# Mutations in a minibinder against a DUF5615 domain-containing protein

The surface covered by the binder lay mostly toward the C-terminal end of the target, a DUF5615 domain-containing protein from Uabimicrobium amorphum. It comprised helical segments, a strand and the loop ending the sequence, which may represent one domain of the protein. The 76-residue minibinder initially met this surface mainly through its first helix.

Target sequence: MIQYYFDIHVFGPVYDSLTKLGIDVLRGQDDGKDETADQNLLRRATELKRVLVTADKDFFEIASDFQNRGEYFCGIVYYRPIDITIRNMIEDLQLIAQLSEPEELCNLITFLPIRH

Starting binder: MMREFKERSREFQIKLLLKYFKRKLEEIKKEGGDDEIEELLDLIDDILDNFDEDDVDRRYNKIRKKFKKYIKRRLQ

The predicted pose of the binder on its target:
């Protein structure tokens, strides 16, 4: 099962609901990383074997840099708050966690929402 | 050059959704199977076993419609 690392801006109800569903989620604020630079946040999530979940488009350049220099990362799930409801985000993150393999997510950005 | 990153494809999303349909149908089958659920499971397995990027979106859309109709009937 995929484990997540939430950047500090991910809404609390998403965290609460996934945790109740038995999905292992660590938040940046609970890891003491609320002031960590973005590239170090991605490295931290990868160190913990977690996929980073973020709405911060700065991670596009960071992912490109990692990919270009061959630096491994466990993956990024990117969403825009305007494009997704809390319910859809929970559903999509649950599906990814329960039905994906790490090899399908690593070194890539996965966009939400999933088009059902 | 500024925005060249690799992202997960639509094919990944389709595989994920088909695995979900299969899991859901197998749960329902435990409560009583029928010929229609077996046909749907066979169709899903065929797509997953013979995955073709050129045709997968069309085949997925056909199965999605059949799946939704079956679920609606079964839960009424």

All structures and effects described here were computed from models of the binding interface, not measured. In each round, mutations were made in the parent, the best design up to that point, and the variant was compared with it.

## 1. R to P at position 23

Mutating R to P at position 23, in the binder's first helix, was predicted to weaken binding greatly. The arginine had formed a hydrogen bond with target Q98 and rested against target L99. The variant yielded no reliable bound structure, so its contacts could not be assessed. Proline lacks the backbone NH needed within a helix and may have distorted this one. The parent was retained.

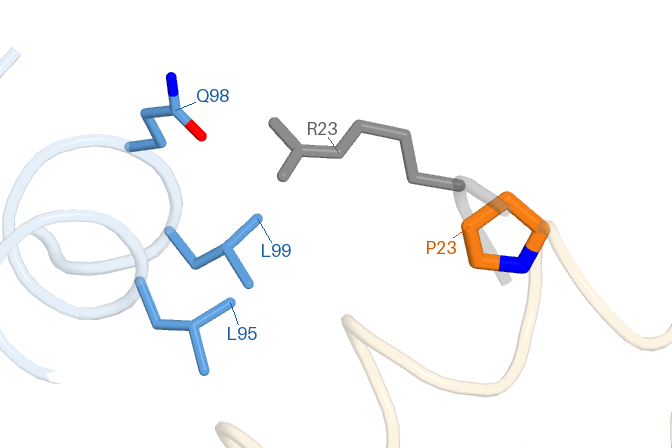
R to P at position 23 near target L95, Q98 and L99, with the old side chain gray, the new one orange and target residues blue. These views use one predicted model apiece and draw its polar contacts as dashes; only those that persist from model to model count as bonds in the text.

## 2. F to W at position 12 and L to A at position 17

The predicted effect of F to W at position 12 with L to A at position 17 was negative. Binder F12 had lain against target S100, E104, L105 and T110; tryptophan lost S100 but added a hydrogen bond to E104. Binder L17 had touched target I114 and H116, whereas alanine reached only H116.

Hydrogen bonds to the target backbone also disappeared, from binder R10 and Q13 to R115 and from binder K19 to L99. The larger ring or the shorter side chain may have unsettled the helix, but their effects could not be separated. Neither was kept.

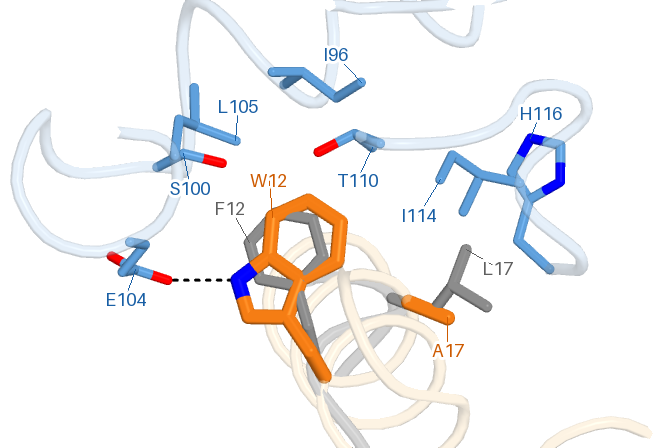
F to W at position 12 and L to A at position 17, with target I96, S100, E104, L105, T110, I114 and H116.

## 3. K to R at position 19

With K to R at position 19, the binder was predicted to bind more tightly. Like lysine, arginine lay against target L99 and hydrogen-bonded to its backbone, but it also formed a salt bridge with target E104. Its broad guanidinium group probably allowed it to engage both partners at once. Nearby, binder L16 traded contact with target L95 for S100. This variant became the parent.

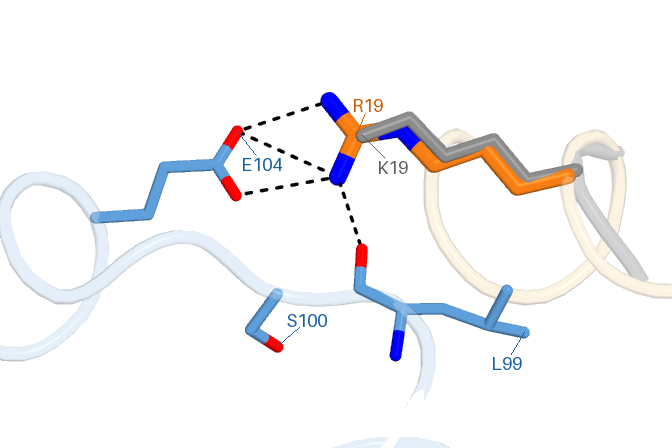
K to R at position 19, with target L99, S100 and E104.

## 4. R to K at position 10

Changing R to K at position 10 was predicted to diminish binding sharply. Despite their like charges, binder R10 had lain against target R115 and hydrogen-bonded to its backbone. Lysine made no stable contact. Binder Q13 also lost its bond to that backbone, and binder L17 left target I114 and H116. Positive charge alone was evidently insufficient, perhaps because arginine's flat end group can both stack and donate hydrogen bonds. The mutation was discarded.

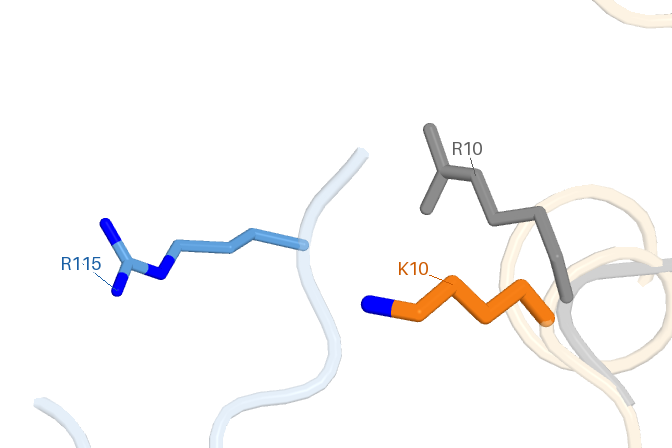
R to K at position 10, with target R115.

## 5. F to L at position 5

F to L at position 5 left predicted binding essentially unchanged. The phenylalanine, near the start of the first helix, had touched target F60, S64, I109 and F111, while leucine touched only F111. Binder M2 gained contact with target F60 and F111, and binder K6 with F111, which may have compensated for the missing ring. The parent stayed in place.

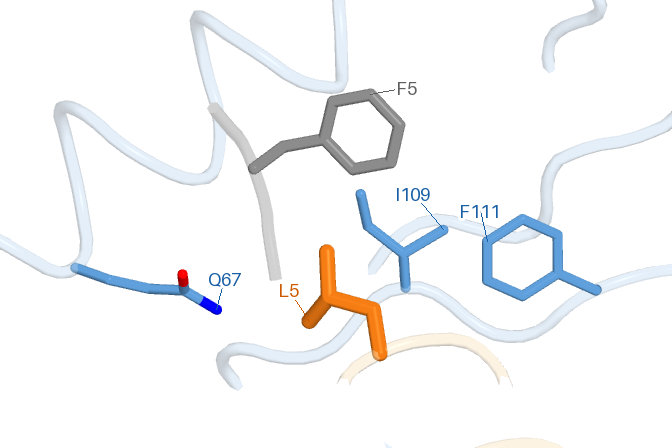
F to L at position 5, with target Q67, I109 and F111 and the old binder superimposed on the new pose.

## 6. R to F at position 19

The predicted effect of R to F at position 19 was strongly negative. Phenylalanine could supply neither the arginine's salt bridge to target E104 nor its hydrogen bond to the target L99 backbone. Their absence was a plausible cause, although the complex was too uncertain for new contacts to be read. R19 was retained.

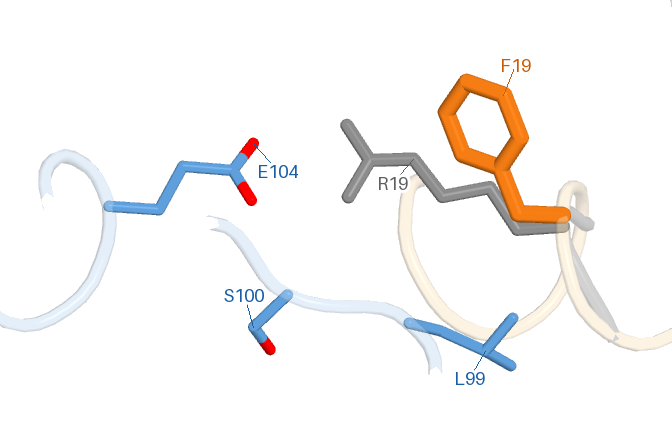
R to F at position 19, with target L99, S100 and E104 and the variant superimposed on the earlier design's pose.

## 7. R to M at position 19

A variant carrying R to M at position 19 was predicted to bind far more weakly. Again, no dependable binding arrangement emerged. Methionine is long and flexible, like lysine and arginine, but uncharged and unable to donate a side-chain hydrogen bond. The series suggested that the site beside target L99 and E104 needed a positive, hydrogen-bonding tip. The parent was unchanged.

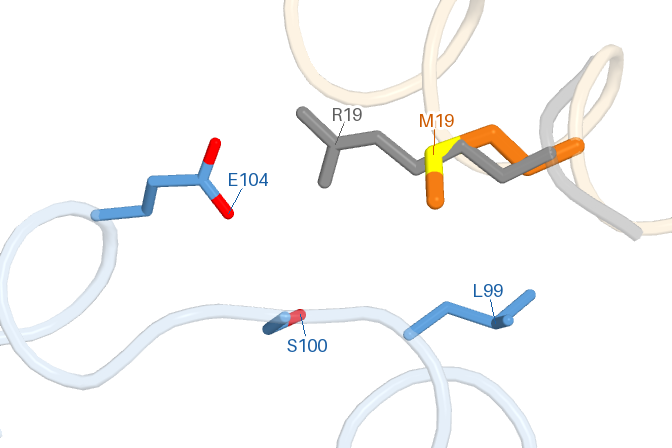
R to M at position 19, with target L99, S100 and E104.

## 8. L to N at position 16

L to N at position 16 was predicted to weaken binding markedly. Leucine had nestled against target I96, L99 and S100; asparagine replaced this packing with a hydrogen bond to S100. Binder Q13 lost its bond to the target R115 backbone, and binder R10 moved away from the charge of R115.

New contacts of binder M1, M2 and F5 with target S64, F60 and A63, respectively, did not make up the difference. A polar amide probably suited this largely hydrophobic patch poorly, and it was not adopted.

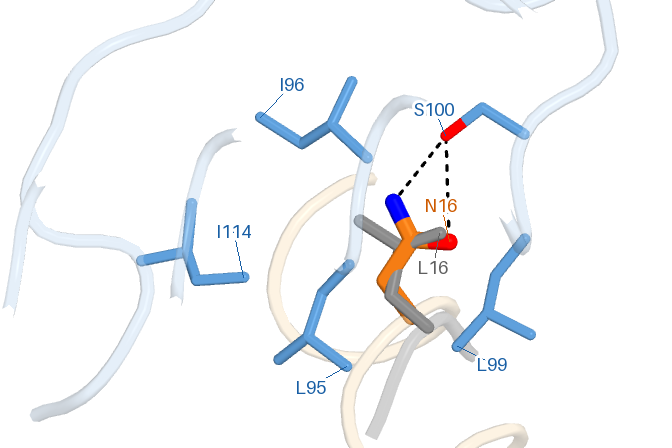
L to N at position 16, with target L95, I96, L99, S100 and I114.

## 9. F to E at position 5 and D to E at position 57

Together, F to E at position 5 and D to E at position 57 were predicted to boost binding. Binder E5 gave up the ring's contacts with target F60, S64 and I109, kept F111 and hydrogen-bonded to target Q67. In the third helix, binder D57 had only grazed target R115 in this parent, whereas the longer glutamate formed a salt bridge with it.

Binder M2 also met target F60, binder K6 met target F111, and binder S9 hydrogen-bonded to the F111 backbone. The added polar interactions plausibly helped, but neither mutation was tested alone. Both were carried forward.

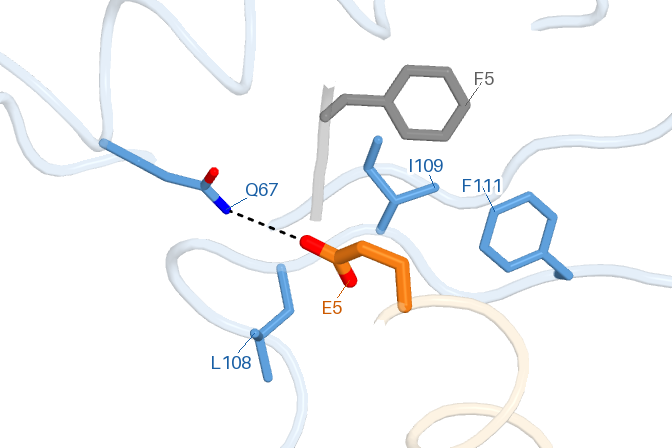
F to E at position 5, with target Q67, L108, I109 and F111 and the old binder superimposed on the new pose.

## 10. R to Q at position 8 and F to L at position 12

Pairing R to Q at position 8 with F to L at position 12 had a neutral predicted effect. Binder R8 had rested on target L108, which glutamine scarcely reached. Of the target residues around binder F12, leucine kept E104 and lost S100, L105 and T110. The contacts did not explain why this thinner packing was tolerated. The parent was kept.

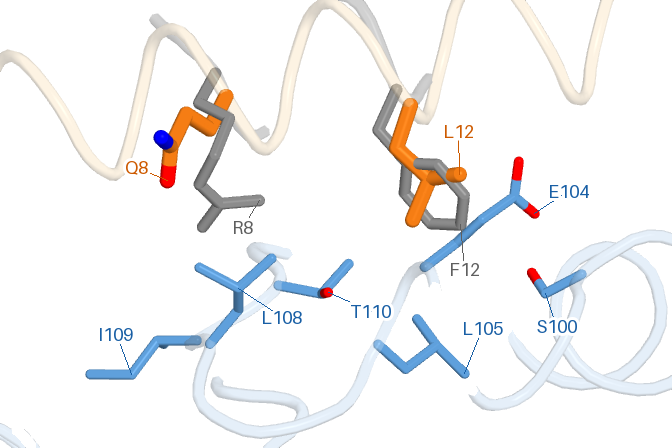
R to Q at position 8 and F to L at position 12, with target S100, E104, L105, L108, I109 and T110.

## 11. R to L at position 23

With R to L at position 23, the design was predicted to bind about as tightly as the parent. The arginine by then only brushed target Q98 and L99. Leucine settled against L99, while binder Q13 lost a hydrogen bond to the target P113 backbone. Tolerance of helix-friendly leucine suggested that the proline result reflected backbone disruption more than loss of arginine. The mutation was not carried forward.

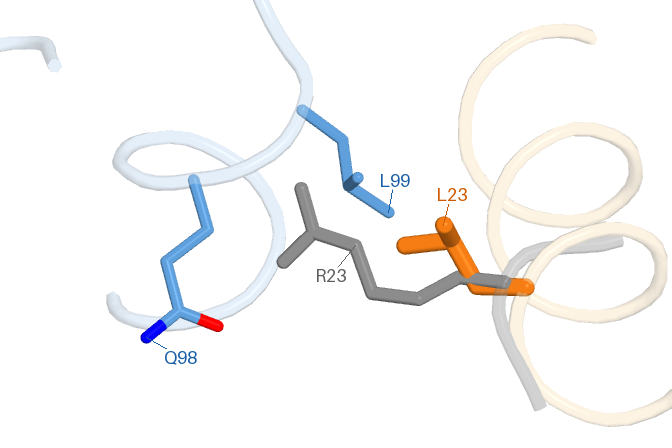
R to L at position 23, with target Q98 and L99.

## 12. R to I at position 10

R to I at position 10 was predicted to diminish binding. Isoleucine made no lasting target contact, forfeiting the arginine's packing and backbone hydrogen bond at target R115. Also lost were the salt bridge from binder E57 to R115 and the bonds from binder Q13 and Y60 to the backbones of target P113 and H116, respectively. As with lysine, the losses spread along the target's terminal loop, implying that R10 helped hold it in place. R10 was retained.

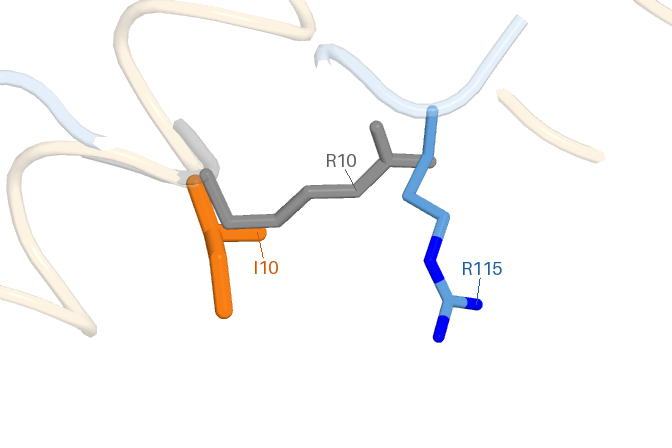
R to I at position 10, with target R115.

## 13. I to L at position 37

Predicted binding was little altered by I to L at position 37. Neither residue at this site in the binder's second helix made steady contact with the target, consistent with a mild exchange between similar hydrophobic side chains. Binder R8 lost contact with target L108, at no apparent cost. The parent was not replaced.

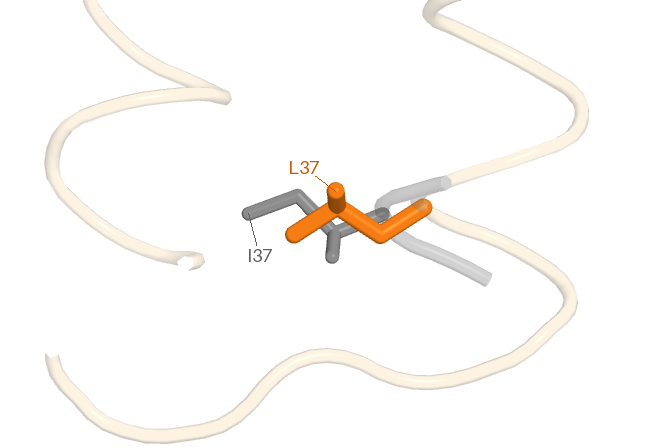
I to L at position 37, with no target residue near enough to be drawn.

## 14. Q to F at position 13

The variant with Q to F at position 13 was predicted to bind much more weakly. Glutamine had hydrogen-bonded to the backbone of target F111, P113 and R115 while lying against target I114. Phenylalanine preserved only the I114 contact, and binder R10 lost its hold on R115.

A new salt bridge from binder K15 to target E104 and packing of binder L17 on target L95 did not compensate. The nonpolar ring probably left target backbone groups without partners. Q13 was kept.

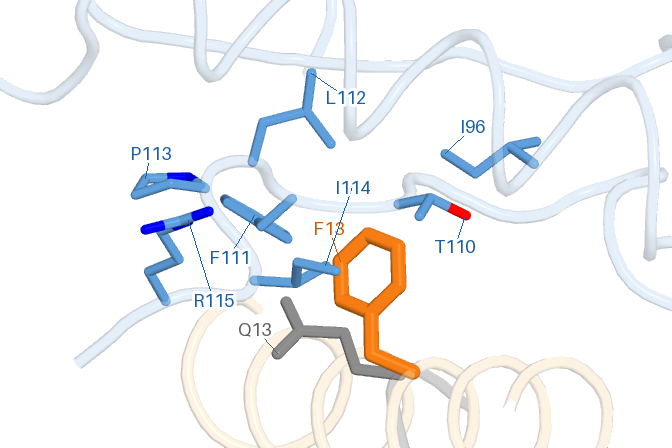
Q to F at position 13, with target I96, T110, F111, L112, P113, I114 and R115.

## 15. L to V at position 16

L to V at position 16 was predicted to strengthen binding. Leucine had contacted target I96, L99 and S100, whereas valine sat against L95 and L99, and binder F12 now reached target I96. Unlike asparagine, valine kept the site hydrophobic, and its smaller size may have let the neighboring ring fit more closely. This variant became the parent.

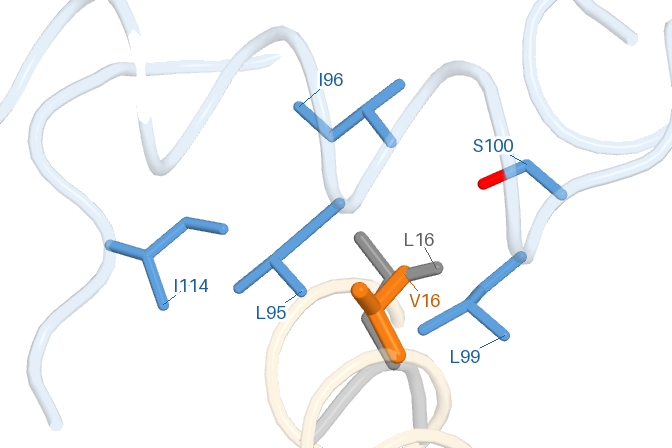
L to V at position 16, with target L95, I96, L99, S100 and I114.

## 16. Q to H at position 13

The predicted effect of Q to H at position 13 was negligible. Histidine kept the glutamine's contact with target I114 and its hydrogen bond to the target F111 backbone, but not the bonds to P113 and R115. The contrast with phenylalanine suggested that a ring was acceptable here if it could still hydrogen-bond. The parent was retained.

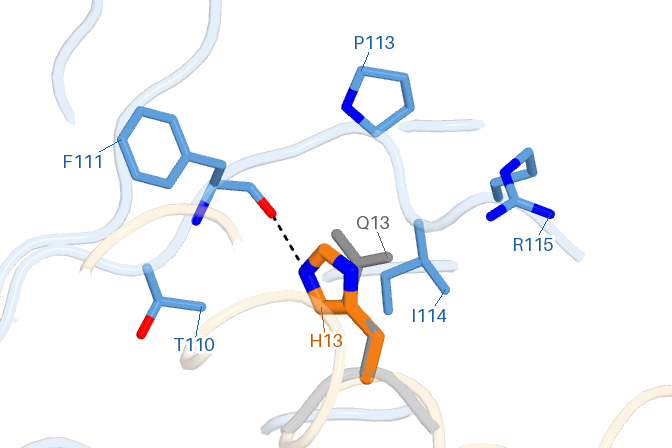
Q to H at position 13, with target T110, F111, P113, I114 and R115.

## 17. K to E at position 6 and Q to H at position 13

Combining K to E at position 6 with Q to H at position 13 was predicted neither to strengthen nor to weaken binding appreciably. Binder E6 lay against target F111 as lysine had, and binder H13 again kept only the I114 contact and the bond to the F111 backbone. Comparison with the preceding round implied that charge at position 6 mattered little. Neither mutation was adopted.

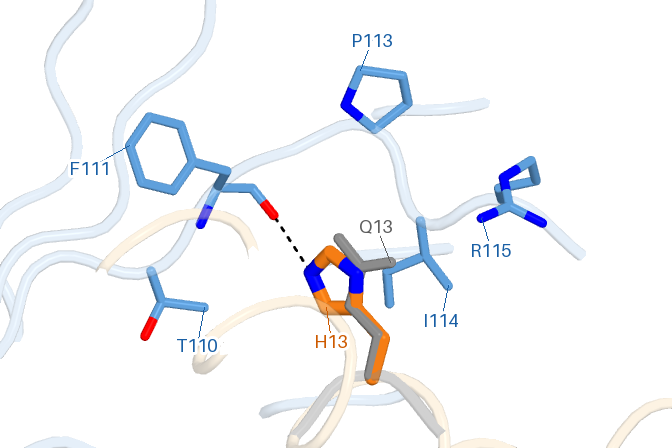
Q to H at position 13, with target T110, F111, P113, I114 and R115.

## 18. K to R at position 69

K to R at position 69 made no real difference to predicted binding. This mutation in the binder's third helix preserved the charge, and neither side chain engaged the target consistently. The parent was kept.

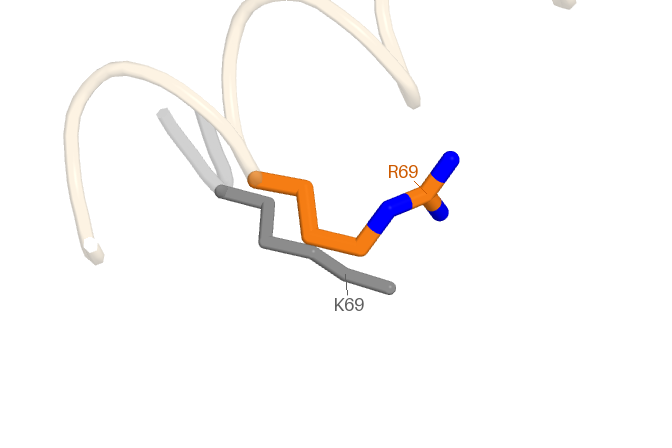
K to R at position 69, with no target residue near enough to be drawn.

## Final design and the target's preferences

The best design arose in round 15 and carried F to E at position 5, L to V at position 16, K to R at position 19 and D to E at position 57. Its interface was modelled with confidence, and it was predicted to bind far more tightly than the starting binder.

Final binder: MMREEKERSREFQIKVLLRYFKRKLEEIKKEGGDDEIEELLDLIDDILDNFDEDDVERRYNKIRKKFKKYIKRRLQ

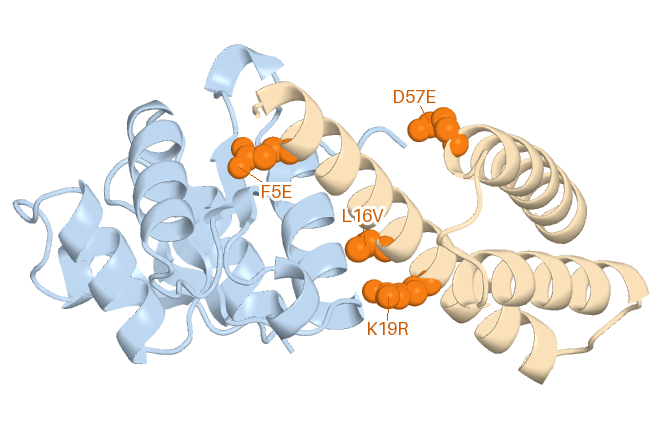
The whole final complex, with the target pale blue, the binder pale orange and side chains differing from the start as orange spheres.

The predictions favored a helix with a hydrophobic center flanked by specific polar contacts. At the center, binder V16 covered target L95 and L99, beside binder F12 against target I96, S100, E104, L105 and T110. Position 16 did best with a compact nonpolar side chain. On one flank, arginine was preferred at binder position 19, joining target E104 to the L99 backbone. On the other, the target's terminal loop favored arginine at binder position 10 and a hydrogen-bonding residue, glutamine or histidine, at position 13. Glutamates at binder positions 5 and 57 were favored as a pair, with E57 bridging to target R115.

The predictions argued against nonpolar residues at binder positions 13 and 19, lysine or isoleucine at 10, asparagine at 16, proline at 23, and tryptophan at 12 combined with alanine at 17.